# Mutational analysis of an antibody Fv designed against ribosomal protein S18

The site on Streptomyces 30S ribosomal protein S18 poses a mixed chemical problem. One stretch crowds acidic and basic side chains together with tyrosines, while another presents alanine, leucines and proline. An antibody must accommodate closely spaced charges of both signs and also cover a nonpolar patch. All structures and binding effects described here are predicted by computation, and none is measured.

Target sequence: MARRQTTKPLKPRPNPLDTARITYIDYKDTDLLRKFISDRGKIRSRRVTRVTARQQRQLAAAIKNAREMALLPHVGNR

Starting Fv: VH: QVQLQQSGGGSVKPGGSLKLSCSASGFPVSGYLMSWVRQTPEKRLEWVASMDVKGGTHYPDTVKGRFTISRDTVKNIVYLQMSSLRSEDTAMYYCVRLSLNTSYWGQGTTVTVSS VL: DVLLTQTPLSLPVSLGEQASISCRSSQSLVDSNGISYLEWYLQKPGQSPKLLIYKASNRASGVPDRFSGSGSGTDFTLKISRVEAEDLGIYYCFQWLGFPLTFGGGTKLEIK

Predicted structure:
Amino acid sequence: MARRQTTKPLKPRPNPLDTARITYIDYKDTDLLRKFISDRGKIRSRRVTRVTARQQRQLAAAIKNAREMALLPHVGNR
Amino acid sequence: QVQLQQSGGGSVKPGGSLKLSCSASGFPVSGYLMSWVRQTPEKRLEWVASMDVKGGTHYPDTVKGRFTISRDTVKNIVYLQMSSLRSEDTAMYYCVRLSLNTSYWGQGTTVTVSS
Amino acid sequence: DVLLTQTPLSLPVSLGEQASISCRSSQSLVDSNGISYLEWYLQKPGQSPKLLIYKASNRASGVPDRFSGSGSGTDFTLKISRVEAEDLGIYYCFQWLGFPLTFGGGTKLEIK
């Protein structure tokens, strides 16, 4: 009987920062930061990034700093 | 695949001018810190120019006012315009994309300034 | 301006021996987050410089684990645990704390 799928959640994808053993999110590491930014330059949501809430805040702060230091482009503005 | 292909260079007398080109592929030059680094005949490495993502330019005092970094974001080329050249500007000039955990260097272009 | 002083200028070594290269900065390279922005490059004969170490101690991708960097602030060391022929060339330290960007004077690693 195929009444499966009712409750078992999908296996969560690994946290990419933990997998890479990244404990400090450096604003100069723009190659890393770009992995968490969309094509238009917006920070991807945690549903996509699969990082912890603490890590997401660290990513946002590093991205903001990289933009202020002219290492990453700003999001397109209006 | 990131690639930096350099061109330009050559021999020039003191006081002369040259313009170096760096054609980038695999990434947009406008999205990265692009730099020029030269290597003197004595094998010293010296940074000489950078253009940041906002288009700001940065130079050491040794070349400020004589060298200008620029870019063409349509052709994806970074330039170094060198003016009022001196014998101490003789070097191999590298185009560099600086990143924290990677860096990409062009193949180098020789500039010789001599009488 | 940050001055980087490398010692020694020339380092003769036998294959299989350990090599150690020092880089000293005239100013602290530590930013407000405790990170030292000191890098090591190797330039093999006929090639462009290639990144070995960033942030004083992190190996770049593809760099063998016989290379290790250490130090913080103003005093930094690059060690090669067992020198191989492919390790020969000129080693440069480089600071990326801020402009102007500066390199050390270089250390030539060569066979005795």

Residues are numbered sequentially along each chain rather than by an antibody convention. Each mutant is made from, and compared with, the current lead, which is initially the starting Fv.

Mutant 1. Light-chain P100I replaces a CDR-L3 proline that has no persistent contact with the target. Predicted affinity increases, and the mutant becomes the current lead. The isoleucine makes no lasting contact either, but light-chain W96 and F99 now lie against target K28 and A70, respectively, and heavy-chain L33 against target L71. Hydrogen bonds to target K28, D29 and D31 are lost elsewhere. Removing the proline may let the loop settle into better nonpolar packing.

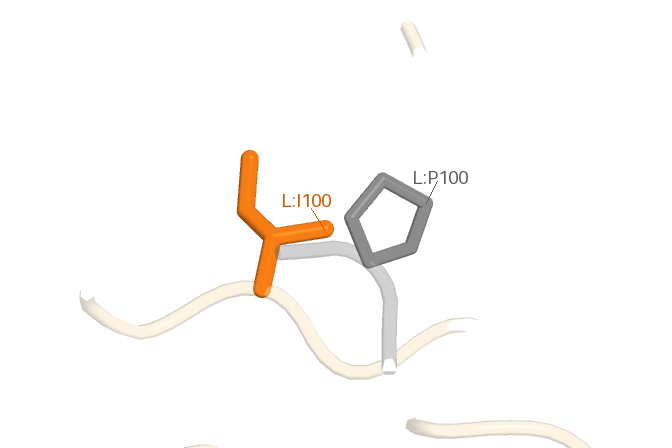
Light-chain P100I, with no target residue near enough to draw; close-ups show the old side chain in gray, the new one in orange and target residues in blue. These views use one predicted model apiece and draw its polar contacts as dashes; the description keeps to bonds found in a majority of the models.

Mutant 2. Light-chain W96Y alters a CDR-L3 tryptophan that rests on target K28 and L71 and hydrogen-bonds to K28 through its backbone. The mutation is predicted to impair binding severely. No reliable model of the complex emerges, so the new contacts are unknown. The smaller tyrosine ring may be unable to span the lysine and the leucine, which belong to different stretches of the site.

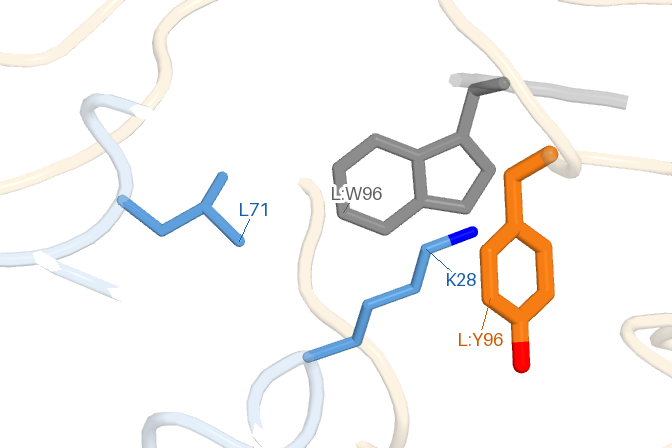
Light-chain W96Y with target K28 and L71.

Mutant 3. Heavy-chain G31E adds an acidic side chain in CDR-H1, where glycine forms a backbone hydrogen bond to target R34. The mutant is expected to be a stronger binder and is carried forward. The backbone bond persists, while heavy-chain S99 loses a hydrogen bond to target D31. Attraction between glutamate and the arginine is a plausible reason for the gain, although this model shows no salt bridge.

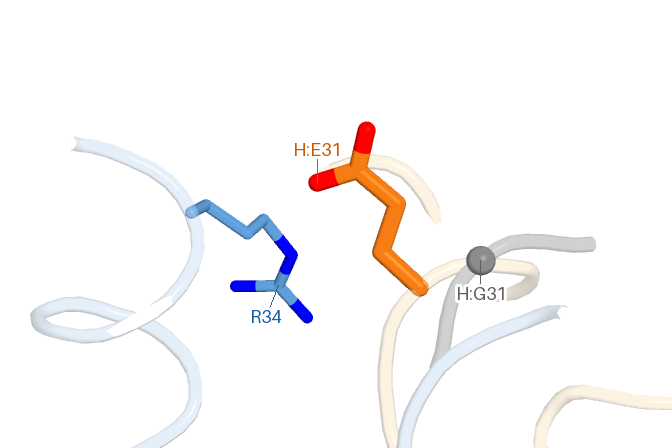
Heavy-chain G31E with target R34.

Mutant 4. Heavy-chain D52L/R97Y replaces a CDR-H2 aspartate that lies against target A70 and a CDR-H3 arginine that only grazes target D31. Predicted affinity is far lower, and the pair is dropped. The Fv cannot be placed on the target with confidence. Exchanging charged residues for less polar ones could disturb either loop, but the effects of the two mutations cannot be separated.

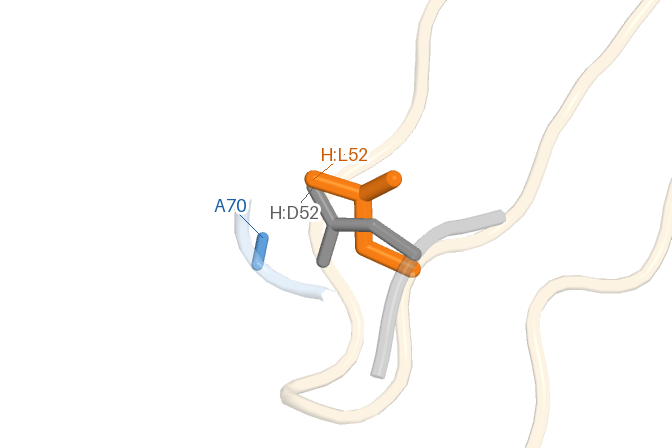
Heavy-chain D52L with target A70, the mutant being superimposed on the pose of the earlier design.

Mutant 5. Light-chain W96L puts an aliphatic residue in place of the tryptophan touching target K28 and L71. Predicted affinity decreases sharply, again without a trustworthy bound arrangement. Since neither tyrosine nor leucine substitutes, the position probably needs the size and shape of the indole, beyond aromatic or hydrophobic character alone.

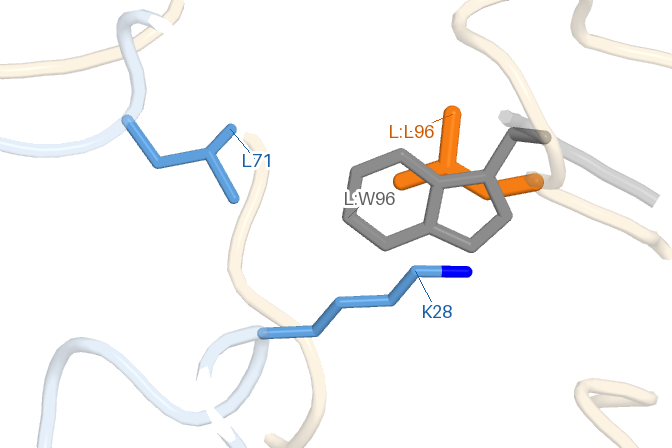
Light-chain W96L with target K28 and L71.

Mutant 6. Heavy-chain Y32F removes the hydroxyl from a CDR-H1 tyrosine that, in the current lead, hydrogen-bonds to target D31 and sits against D31 and R34. This is predicted to impair binding, and tyrosine stays. Phenylalanine keeps the packing on R34 but loses contact with D31. Heavy-chain S99 regains its bond to that aspartate, which apparently does not make up for the missing hydroxyl.

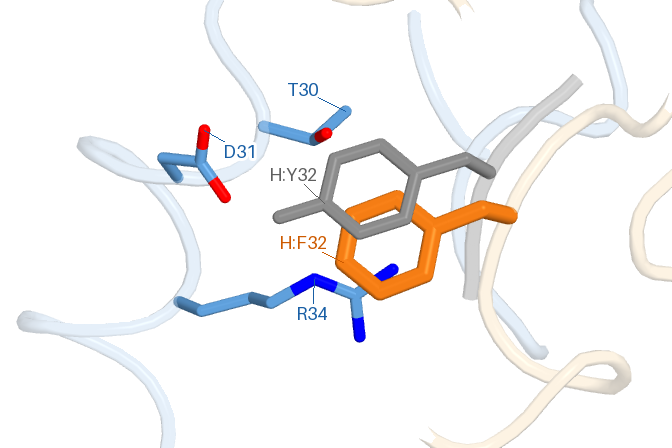
Heavy-chain Y32F with target T30, D31 and R34.

Mutant 7. Light-chain L97N introduces an amide at a CDR-L3 position where leucine has only marginal contact with target K28. Predicted affinity is higher, making this the current lead. The asparagine merely brushes target Y27 and M69, so contacts do not explain the gain. A polar residue may simply suit a position that buries little surface against the target.

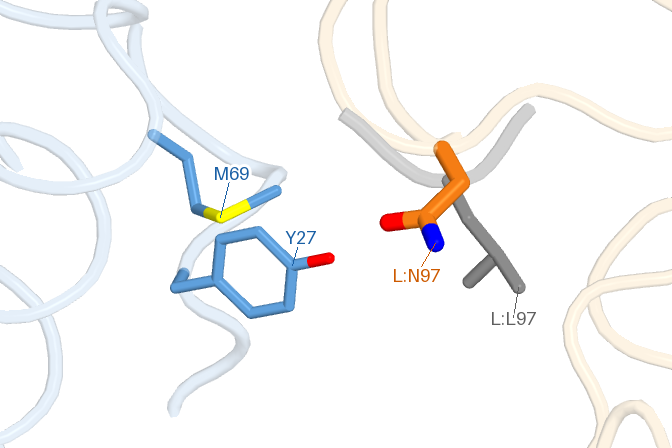
Light-chain L97N with target Y27 and M69.

Mutant 8. Heavy-chain V53W enlarges a CDR-H2 valine that nestles against target A70, L71, L72 and P73 and shares a main-chain hydrogen bond with A70. The mutant is expected to be a much weaker binder and is not kept. It yields no dependable model of binding. Tryptophan is probably too bulky to let the two backbones approach closely.

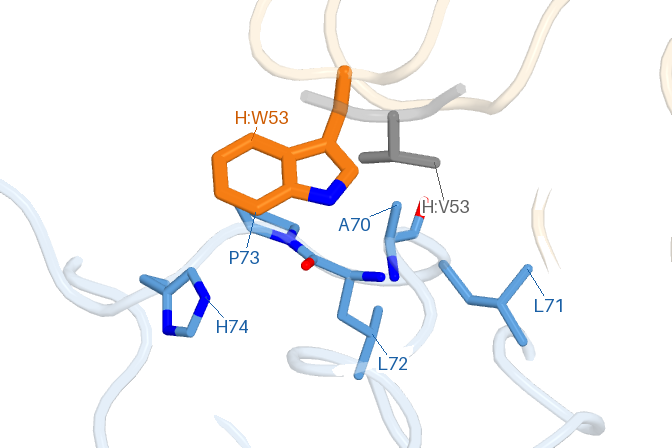
Heavy-chain V53W with target A70, L71, L72, P73 and H74.

Mutant 9. Light-chain N33P replaces a CDR-L1 asparagine that both touches and hydrogen-bonds to target Y24. Predicted affinity decreases, leaving the current lead unchanged. Proline still lies against the tyrosine but has no polar side chain to bond with it. The missing bond, perhaps with added strain in the loop, could account for the loss.

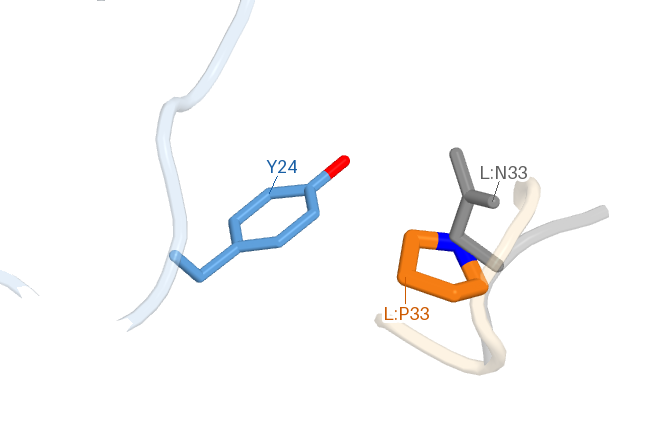
Light-chain N33P with target Y24.

Mutant 10. Heavy-chain K54N shortens a CDR-H2 lysine that contacts target A70 and H74 and hydrogen-bonds to H74 and the backbone of R67. Predicted affinity is essentially unchanged, and lysine is retained. Asparagine gives up these contacts and bonds to target N77 instead. Either the new bond compensates or the lysine's contacts contribute little.

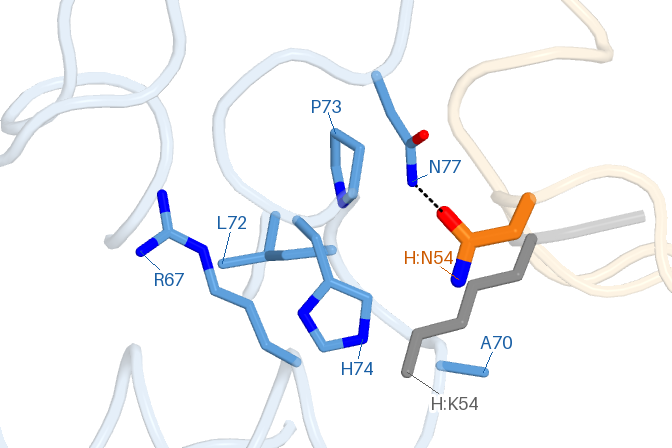
Heavy-chain K54N with target R67, A70, L72, P73, H74 and N77.

Mutant 11. Light-chain N33D converts the amide bonded to target Y24 into a carboxylate of similar shape. The mutation is predicted to impair binding greatly and is set aside. The bond and packing with Y24 survive, and light-chain D31 gains contact and a hydrogen bond with target Y27. However, the new negative charge sits close to target D26, making repulsion the likely cause. The cost exceeds that of proline, which lacks the bond but is neutral.

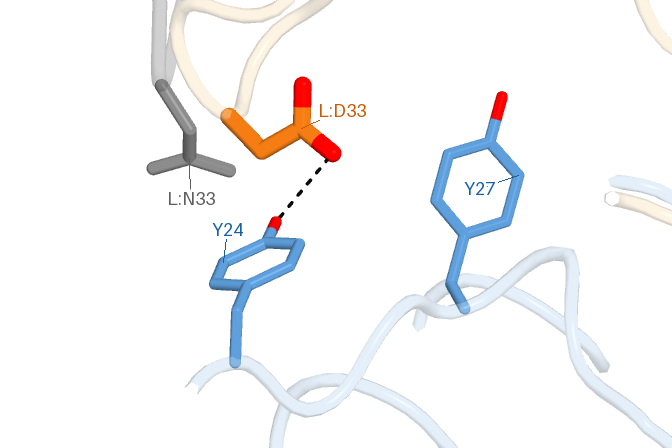
Light-chain N33D with target Y24 and Y27.

Mutant 12. Heavy-chain K54R substitutes another long, basic residue for the lysine that reaches target R67, A70 and H74. Predicted affinity stays about the same, so the current lead stands. Arginine reproduces the lysine's hydrogen bonds and packing. Together with the asparagine result, this suggests a tolerant position where positive charge is optional.

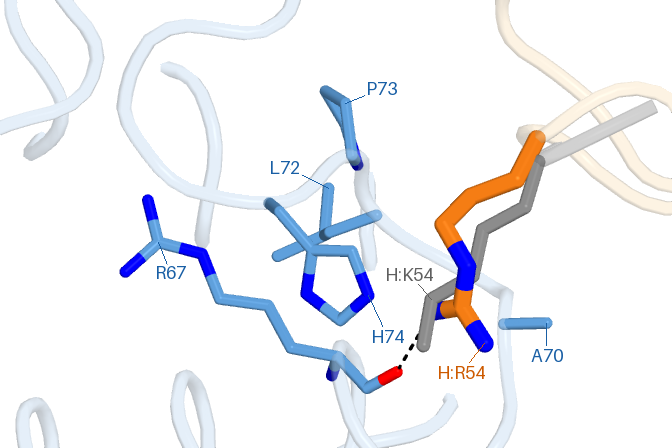
Heavy-chain K54R with target R67, A70, L72, P73 and H74.

Mutant 13. Heavy-chain V53T/light-chain N33S places hydroxyls where valine covers target A70 to P73 and asparagine bonds to target Y24. Predicted affinity is much lower, and neither mutation is adopted. Both residues preserve the earlier contacts, and threonine adds hydrogen bonds to the backbone of target A70 and L72. Elsewhere, heavy-chain L33 gains packing on target L71, while heavy-chain Y32 and light-chain Y37 lose packing on target D31 and Y27, respectively. Burying a hydroxyl against the nonpolar patch may be costly, but the contacts do not clearly explain so large a loss, and either mutation could be responsible.

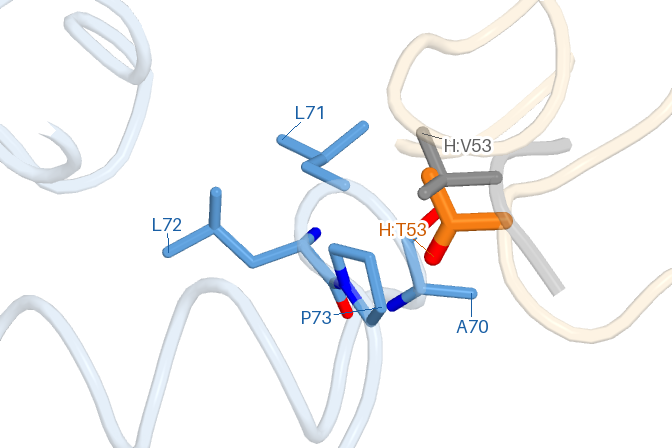
Heavy-chain V53T with target A70, L71, L72 and P73.

Mutant 14. Light-chain S36T/F99A changes a CDR-L1 serine and a CDR-L3 phenylalanine, neither of which consistently touches the target in the current lead. The pair is predicted to improve binding, and both mutations are carried forward. The new residues also lack stable contact with the target. An indirect effect on loop shape is possible, but it cannot be assigned to either mutation.

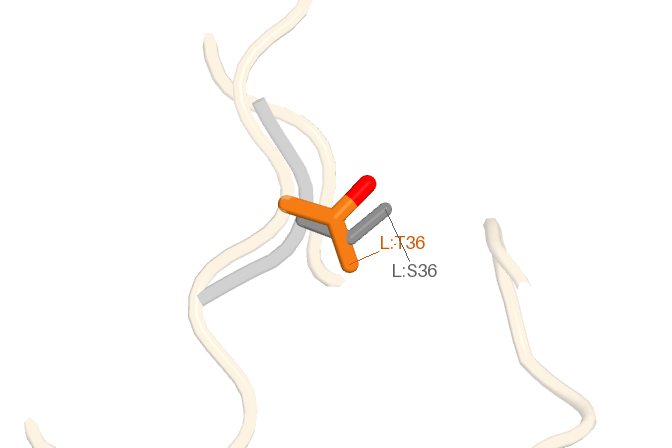
Light-chain S36T, with no target residue close enough to be drawn.

Mutant 15. Light-chain Y37G removes a CDR-L1 side chain that hydrogen-bonds to target D26 and lies along D26, Y27 and K28. A far weaker binder is expected, and the mutant is discarded. Glycine has no sustained contact with the target. Heavy-chain L33 gains packing on target L71, but heavy-chain E31 loses a salt bridge that the current lead forms with target R34, and heavy-chain L100 loses its main-chain bond to target K28. The tyrosine thus appears to steady the wider interface.

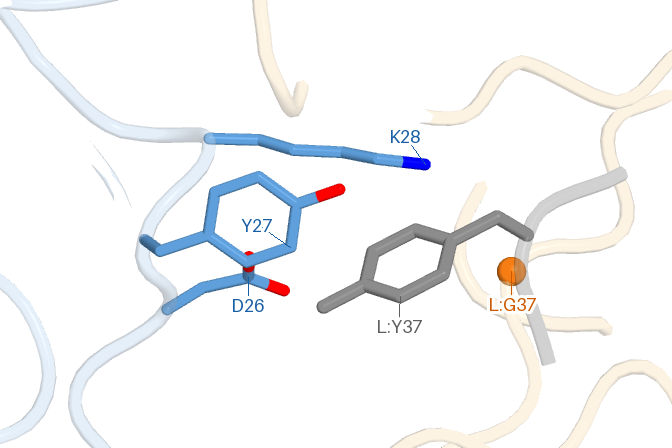
Light-chain Y37G with target D26, Y27 and K28.

Mutant 16. Heavy-chain Y32M puts a flexible thioether in place of the tyrosine, which now contacts and hydrogen-bonds to both target D31 and R34. Predicted affinity is lower, and the mutation is not retained. Methionine only skims target T30, D31 and R34, although heavy-chain L33 gains contact with target L71 and heavy-chain S99 bonds to the backbone of target K28. As with phenylalanine, the result suggests that this charged pair favors a ring bearing a hydroxyl.

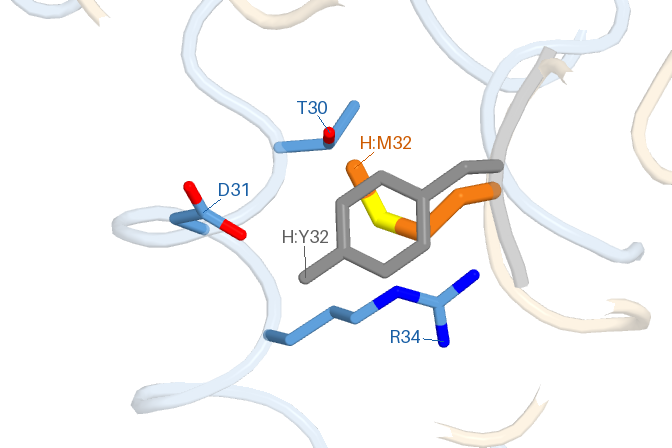
Heavy-chain Y32M with target T30, D31 and R34.

Mutant 17. Heavy-chain D52I exchanges the aspartate beside target A70 for a branched hydrophobic residue. Predicted affinity decreases steeply, so aspartate remains. Isoleucine still touches A70, but the adjacent heavy-chain V53 loses its main-chain bond to that residue and its packing on target A70 and L72. The aspartate probably helps shape CDR-H2 to present the valine. Its replacement may also have contributed to the outcome of D52L/R97Y.

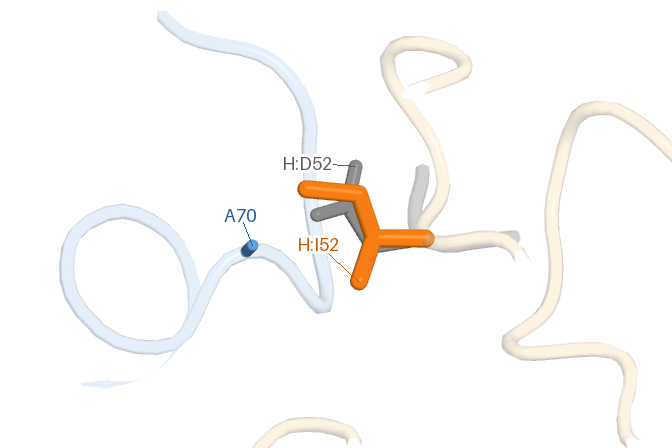
Heavy-chain D52I with target A70.

Mutant 18. Heavy-chain L100I swaps in an isomer of the CDR-H3 leucine that rests on target D26, K28 and D29 and shares a main-chain hydrogen bond with K28. No appreciable change in affinity is predicted, and leucine is kept. Isoleucine covers the same residues without the main-chain bond, suggesting that aliphatic bulk matters more here than exact branching.

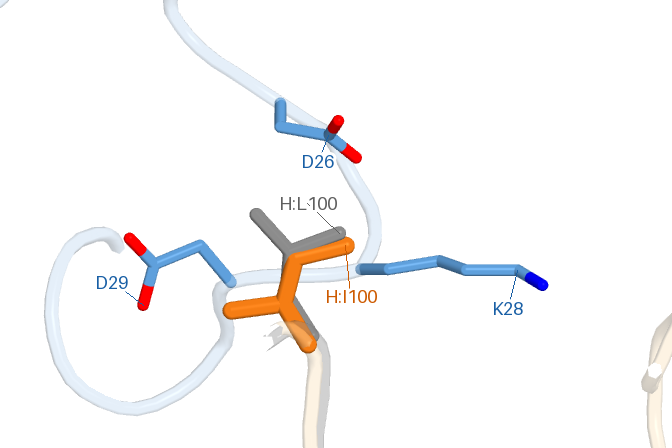
Heavy-chain L100I with target D26, K28 and D29.

The best design overall is mutant 14, which carries heavy-chain G31E and light-chain S36T/L97N/F99A/P100I. Its interface is modelled with confidence, and its predicted affinity is much higher than that of the starting Fv.

Final Fv: VH: QVQLQQSGGGSVKPGGSLKLSCSASGFPVSEYLMSWVRQTPEKRLEWVASMDVKGGTHYPDTVKGRFTISRDTVKNIVYLQMSSLRSEDTAMYYCVRLSLNTSYWGQGTTVTVSS VL: DVLLTQTPLSLPVSLGEQASISCRSSQSLVDSNGITYLEWYLQKPGQSPKLLIYKASNRASGVPDRFSGSGSGTDFTLKISRVEAEDLGIYYCFQWNGAILTFGGGTKLEIK

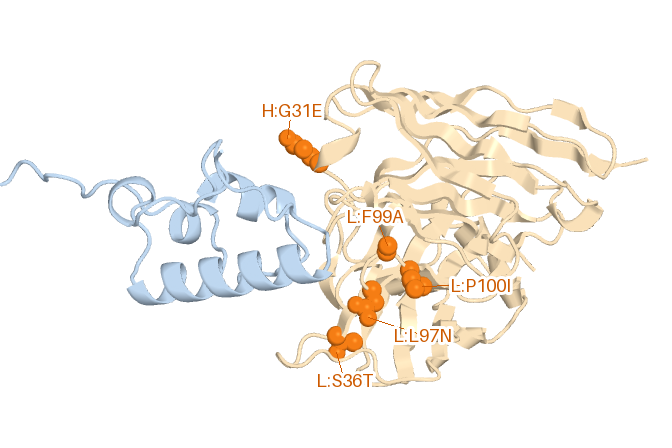
The final complex, with the target in pale blue, the Fv in pale orange and side chains that differ from the start as orange spheres.

On the charged stretch of the target, the predictions favor large aromatic residues: light-chain W96 across target K28 and L71, light-chain Y37 along target D26 to K28, and heavy-chain Y32 bonding to target D31 and R34. They also favor matched charges, with heavy-chain E31 facing target R34, and the final model retains a salt bridge from light-chain K55 to target D26. Target Y24 is best served by a neutral hydrogen-bonding partner such as light-chain N33. The nonpolar patch from target A70 to P73 appears to suit the compact heavy-chain V53, supported by heavy-chain D52.

The models allow some freedom at heavy-chain positions 54 (lysine, arginine or asparagine) and 100 (leucine or isoleucine), and most of the retained mutations lie at light-chain positions with little direct contact. They disfavor shrinking the aromatic anchors, removing the hydroxyl of heavy-chain Y32, placing negative charge near target D26, adding bulk at heavy-chain position 53 and putting a branched hydrophobic residue at heavy-chain position 52.